The target is a phage-associated protein from Gammaproteobacteria. Its binding site is a largely nonpolar patch of strands, bordered by a helix and an acidic loop.

Target sequence: MDNQQRYWLVGASWNGVDHQDEKFVKNHIWVLGWGIDEDKVQFEAAKEIRPGDRIAIKRMKGRGNPMIAIKHIGIVKGVVEDDERVICSVDWIGINLERDVASKGCYASVHGPFVRSPETSAWINEIFSL

Starting minibinder, 67 residues: SEAADEIARAIVAYLIKSATEEDRRRISRYYEGIELAQYRFIRIALKMGLPPEIVRKIFPGIYDIFQ

A model of the two together, with the target as the first chain:
Amino acid sequence: MDNQQRYWLVGASWNGVDHQDEKFVKNHIWVLGWGIDEDKVQFEAAKEIRPGDRIAIKRMKGRGNPMIAIKHIGIVKGVVEDDERVICSVDWIGINLERDVASKGCYASVHGPFVRSPETSAWINEIFSL
Amino acid sequence: SEAADEIARAIVAYLIKSATEEDRRRISRYYEGIELAQYRFIRIALKMGLPPEIVRKIFPGIYDIFQ
């Protein structure tokens, strides 16, 4: 039975400028910067993240740039949400990466899940290779 | 889980009454490496009225992300 690996691209720059990624790596977590009252779509997307999923912190490279920078990659260990937040515990297995990849429209705080397909496989490899 | 929350509430109630520095270290060790449990502990402790400076001393890393 094929059990598809799921991959997520997420932001860690609150308000576009408050970079939280070093704190997240140090403390083995990722936190959605939006509560349900601020952005329901992003909140509901983050709730779909599950243990075993792969997660990558991305950073914008500037308005109109077709590329994004991949900063860190990890394995989700657990997920908690409450009325205000979604929080993942993460085993960060690659940190301070310098990988520029095609954005594929991934400019919001949470994108995914992605699974491998003819359209995504090379792109997923660019992001998540060790 | 509800059971994990009951444990956290019991610990917080204890700390409110007569926390020592050794008690804080024991609690920090109990939750070491369990980041989501630390988060839930912080939420419960602040709701129950444990002083924020004490909560921070127990879990400074996770606490500072949210403050």

Binder helix 3 lies against target strand residues, including Val80 and Ile87, and reaches the loop at Asp82 and Glu84. Binder helix 5 meets the target around Phe24, Ile29 and Val31. All structures and outcomes here come from a computer model's assessment of the interface, and none is measured. Each candidate makes one substitution in the template, the best binder so far.

The starting binder's Glu35, in helix 3, touches target His28 and Ile29 and forms a salt bridge with Lys77. Is binding diminished in the E35P candidate?

Prediction: No; modelled binding is greatly enhanced, and E35P enters the template. Pro35 keeps only the Ile29 contact, so the salt bridge appears dispensable. Contacts do not explain the gain, though proline may usefully stiffen the backbone.

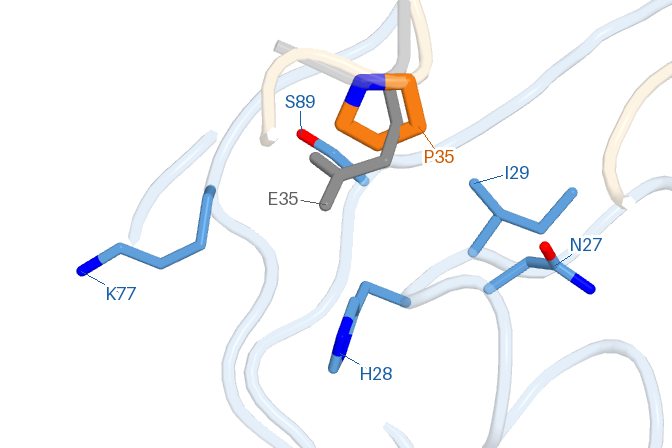
E35P, with the old side chain gray, the new one orange, and target Asn27, His28, Ile29, Lys77 and Ser89 blue. Here and below, any dashes link polar atoms that lie close in one sampled model; the text goes by what most predictions agree on, which may be fewer bonds.

Binder Leu36, also in helix 3, nestles against target Gly78, Val79, Val80, Ile87 and Ser89. Does L36H reduce how well the binder holds on?

Prediction: Yes, the expected hold is much reduced, and Leu36 stays. The candidate cannot be placed reliably. Histidine's flat, polar ring probably suits this patch poorly.

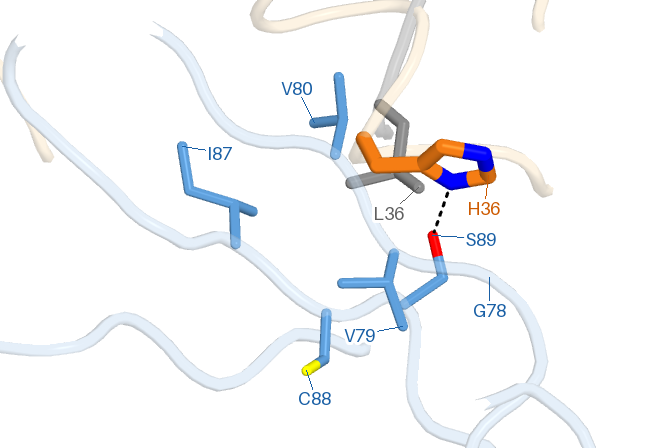
L36H beside target Gly78, Val79, Val80, Ile87 and Ser89.

Further along helix 3, Arg43 forms salt bridges with target Asp82, Asp83 and Glu84. Does R43L undermine what the template already does well?

Prediction: Yes, it badly undermines the computed interface, leaving the binder's position uncertain. Leucine is shorter and uncharged, so it presumably forfeits the attraction to the acidic loop. Arg43 is kept.

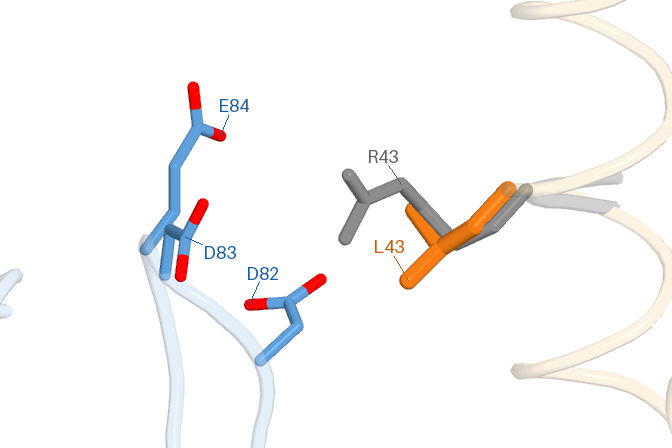
R43L beside target Asp82, Asp83 and Glu84.

Binder Leu36 sits on the target strands carrying Val80 and Ile87. Is binding diminished in the L36Y candidate?

Prediction: Yes, predicted binding falls sharply, and the template stands. No dependable arrangement emerges, perhaps because tyrosine's long, rigid side chain cannot fit where leucine does.

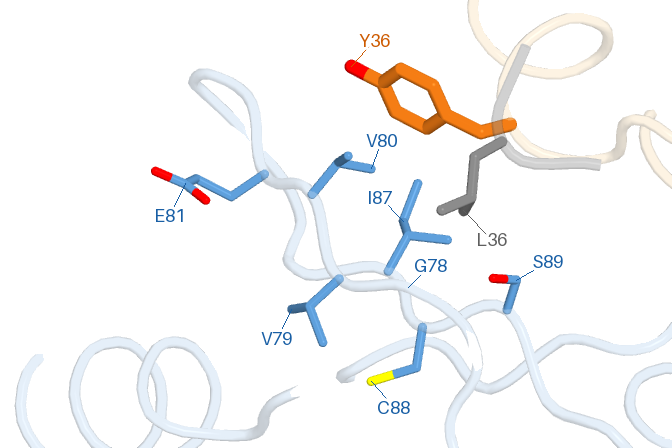
L36Y with target Gly78 through Glu81 and Ile87 through Ser89.

In binder helix 5, Phe66 rests against target Val31, Arg85 and Ile87. Does F66I loosen the binder's hold?

Prediction: No, the modelled hold becomes far firmer, and F66I joins E35P in the template. Ile66 trades that packing for a backbone hydrogen bond with Arg85, while binder Tyr39 gains contact with target Val80. The smaller side chain may let helix 3 settle more snugly.

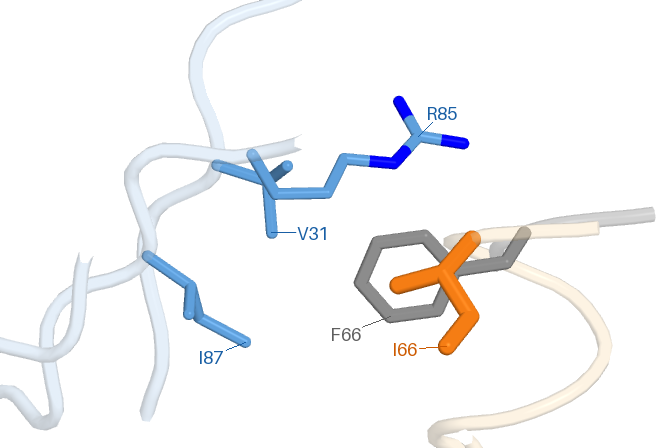
F66I near target Val31, Arg85 and Ile87.

The template's Pro35 touches target Ile29. Does P35V undermine the interface?

Prediction: Yes, the computed setback is large, so Pro35 remains. Val35 touches both Ile29 and Ser89, but binder Leu36 loses target Cys88, and binder Arg43 loses its salt bridge to Asp83. Proline may help position the whole helix, which extra local contact does not make up for.

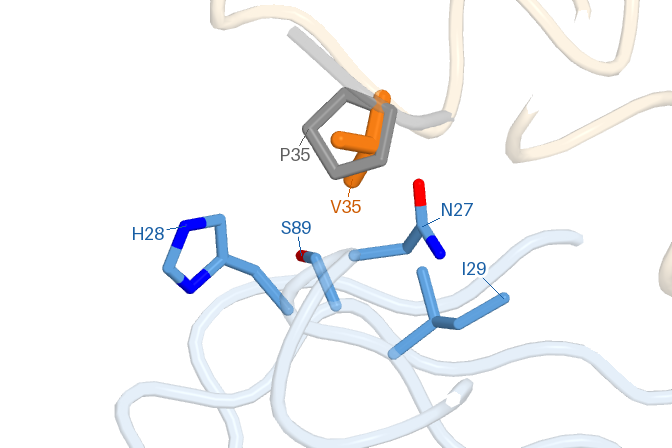
P35V near target Asn27, His28, Ile29 and Ser89.

Ile65, in binder helix 5, lies against target Lys23, Phe24, Asn27 and Ile29. Is binding diminished in the I65A candidate?

Prediction: No, expected binding is about the same, and the template keeps Ile65. Ala65 still touches Phe24 and makes a backbone hydrogen bond with target Gln20. Either that bond offsets the lost packing, or the larger side chain contributes little.

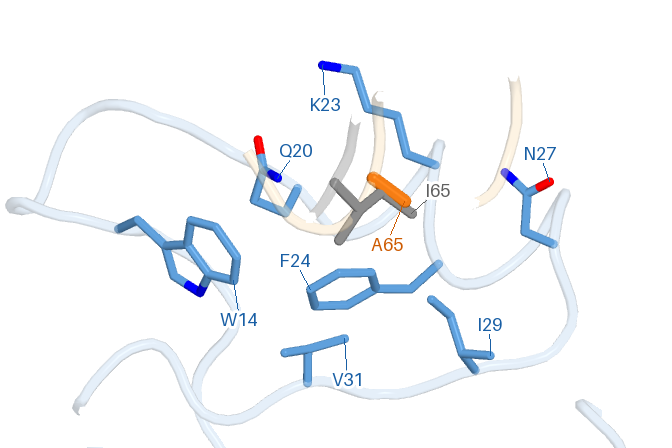
I65A among target Gln20, Lys23, Phe24, Asn27 and Ile29.

Binder Leu36 now contacts target Gly78 through Val80 and Ile87 through Ser89. Does L36F reduce the binder's grip?

Prediction: Yes, the predicted grip is far weaker, with no trustworthy placement, and leucine is retained. Phenylalanine is also nonpolar, which suggests that shape matters here as well as hydrophobicity.

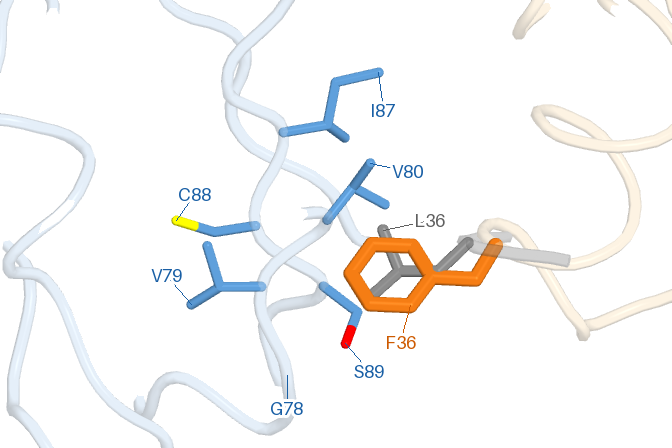
L36F against target Gly78 through Val80 and Ile87 through Ser89.

With Ile66 in the template, binder Arg43 still pairs with target Asp82, Asp83 and Glu84. Does R43L undermine this version of the binder?

Prediction: Yes, the modelled interface again suffers greatly, and the binder finds no clear position. The gain from F66I apparently cannot replace these charge pairs, so Arg43 stays.

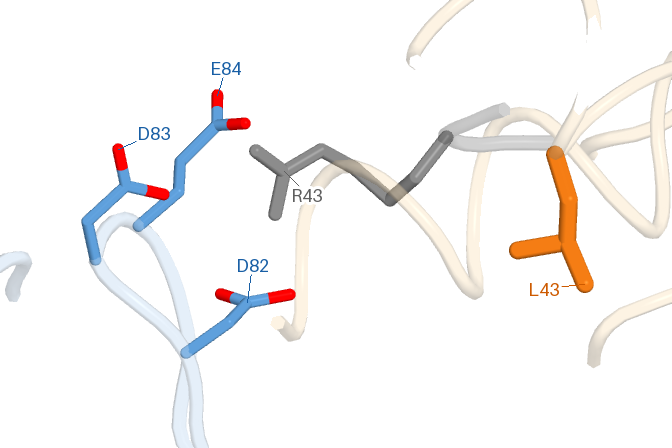
R43L laid onto the earlier design's pose, near target Asp82, Asp83 and Glu84.

Binder Leu36 touches the target's polar Ser89 as well as nonpolar Val79, Val80 and Ile87. Is binding diminished in the L36Q candidate?

Prediction: Yes, computed binding drops steeply, and the template is unchanged. Gln36 touches Val80 and hydrogen-bonds to Ser89, but that bond seems a poor exchange for leucine's broad packing.

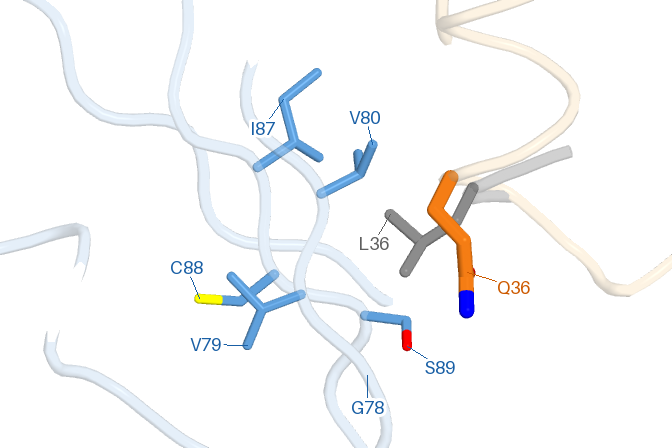
L36Q with target Val79, Val80, Ile87 and Ser89.

The target strand residues under binder Leu36, including Val80 and Ile87, are uncharged. Does L36R lessen the binder's hold?

Prediction: Yes, the expected hold is greatly reduced, and the substitution is dropped. The complex has no reliable geometry. Arginine is probably too long for this spot, and its charge costly to bury.

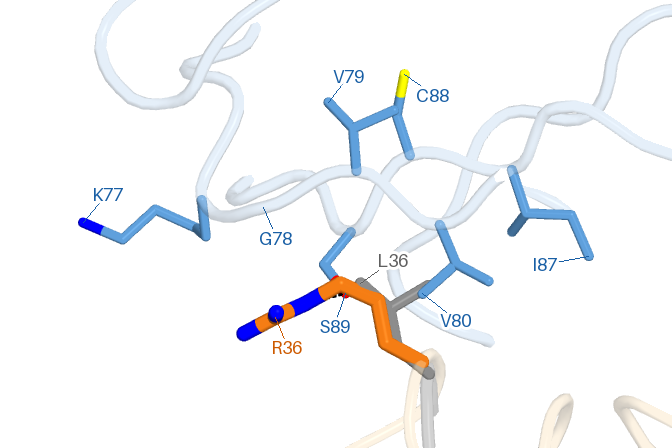
L36R near target Lys77 through Val80 and Ile87 through Ser89.

Binder Leu36 spans the target strands from Val80 to Cys88. Does L36A undermine what the template achieves?

Prediction: Yes, the predicted damage is severe, so Leu36 remains. No convincing bound arrangement appears. Alanine is nonpolar and favors helices, but its methyl group is likely too small to cover the patch.

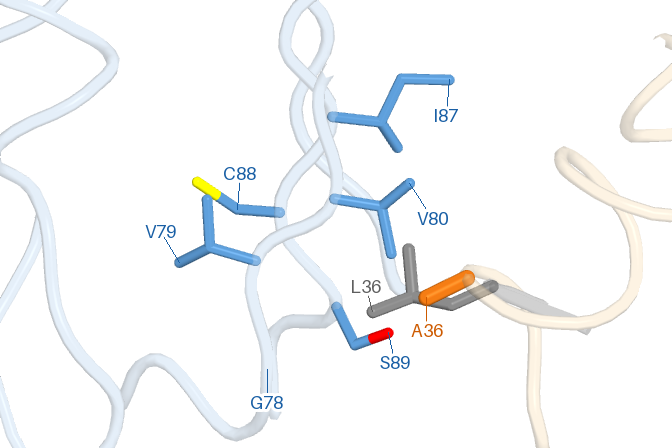
L36A beside target Gly78 through Val80 and Ile87 through Ser89.

Binder Pro35 leans on target Ile29. Is binding diminished in the P35T candidate?

Prediction: Yes, modelled binding is much diminished, and proline is kept. The binder's placement becomes uncertain. Like glutamate and valine, threonine lacks proline's ring, consistent with a role for backbone restraint here.

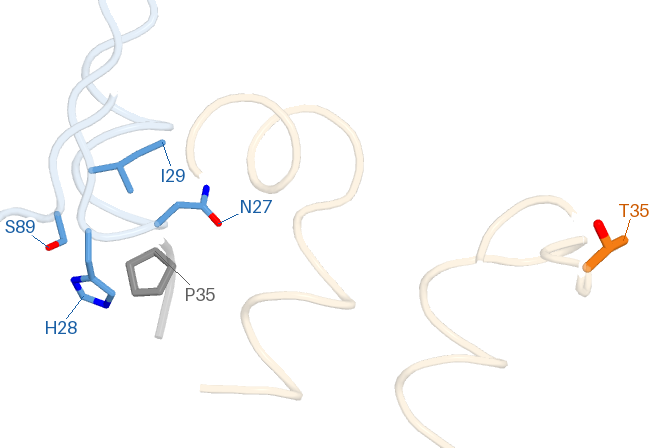
P35T laid onto the earlier design's pose, near target Asn27, His28, Ile29 and Ser89.

Tyr39, in binder helix 3, contacts target Val80, Asp82, Arg85 and Ile87 and hydrogen-bonds to Asp82. Does Y39V reduce how well the binder holds on?

Prediction: Yes, the computed hold is far weaker, and Tyr39 stays. Val39 reaches only Ile87. Binder Leu36 also loses target Ile87 and Cys88, and binder Arg40 loses its salt bridge to Asp82, suggesting that tyrosine helps seat its neighbors.

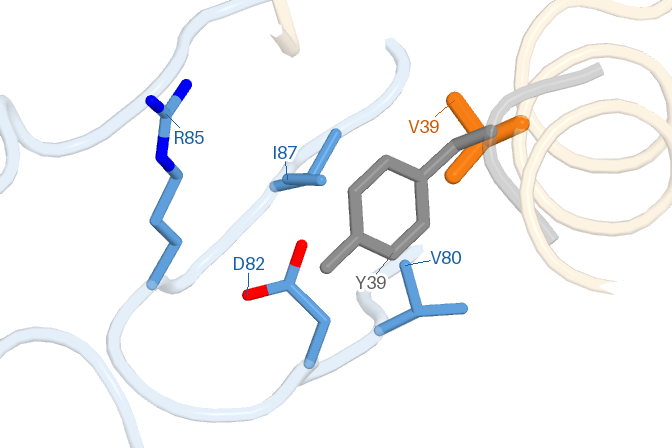
Y39V among target Val80, Asp82, Arg85 and Ile87.

Binder Tyr39 links the target's strands, at Val80 and Ile87, with its loop, at Asp82 and Arg85. Does Y39M undermine the template's fit?

Prediction: Yes, the predicted fit is much poorer, and the template stands. The candidate has no well-defined position. Methionine offers nonpolar bulk, but the rigid ring, the hydroxyl or both appear necessary.

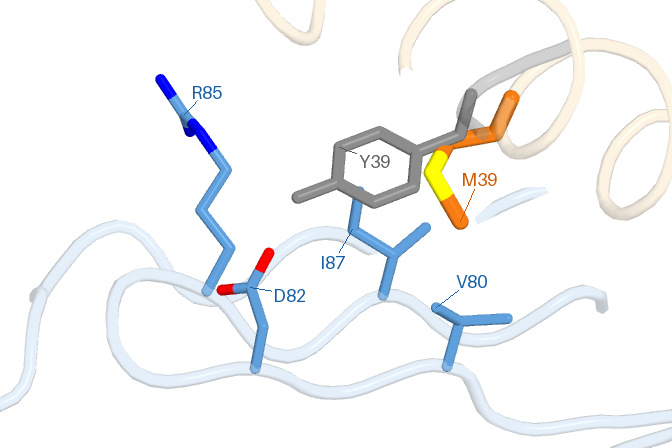
Y39M beside target Val80, Asp82, Arg85 and Ile87.

Binder Leu36 covers target Gly78 through Val80 and Ile87 through Ser89. Is binding diminished in the L36G candidate?

Prediction: Yes, expected binding is greatly diminished, and leucine is retained. Gly36 only grazes Val80 and Ser89. Binder Pro35 picks up target Ser89, but binder Tyr39 and Ile62 lose target Val80 and Asn27, respectively. Removing the side chain probably leaves a gap and shifts the binder.

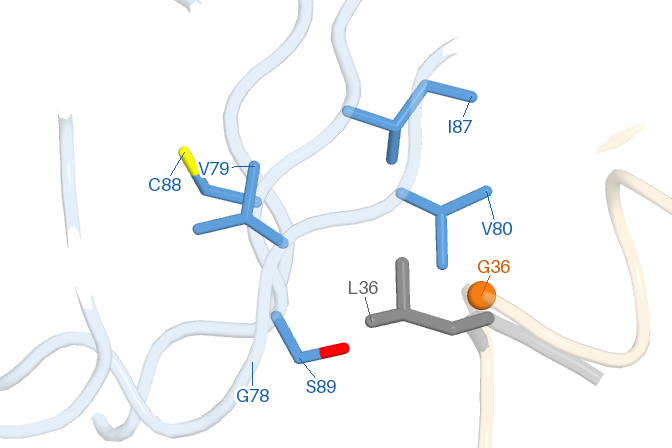
L36G with target Gly78 through Val80 and Ile87 through Ser89.

The best design overall is E35P+F66I, which ranks far above the start and has a confidently predicted interface.

Final sequence: SEAADEIARAIVAYLIKSATEEDRRRISRYYEGIPLAQYRFIRIALKMGLPPEIVRKIFPGIYDIIQ

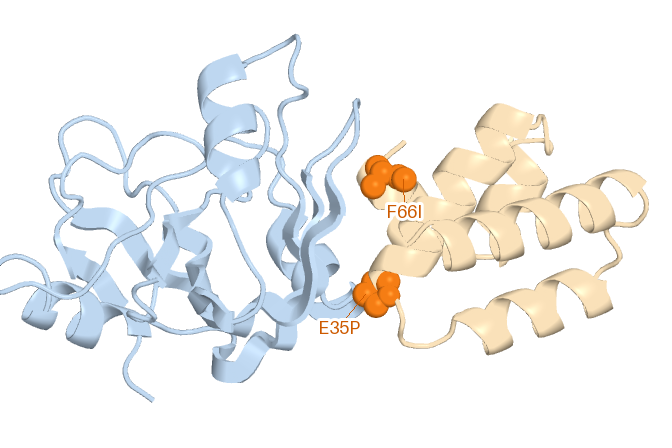
The final complex, with the target pale blue, the binder pale orange, and the E35P+F66I side chains as orange spheres.

The predictions favor a binder anchored by helix 3. Position 36 calls for leucine on the target's strands, since aromatic, polar, charged and smaller replacements all fare far worse. Position 39 favors tyrosine, which combines packing with a hydrogen bond to target Asp82, over valine or methionine. Position 43 favors positively charged arginine over leucine at the acidic loop, and position 35 favors proline over glutamate, valine or threonine.

Helix 5 appears to need less bulk: isoleucine is preferred to phenylalanine at 66, and alanine does about as well as isoleucine at 65. Binder Arg40 and Ile62 also touch the target, but their preferences are untested. Above all, the predictions advise against giving up the fit of Pro35, Leu36 and Tyr39 or the charge of Arg43, even where a substitution offers a new local contact.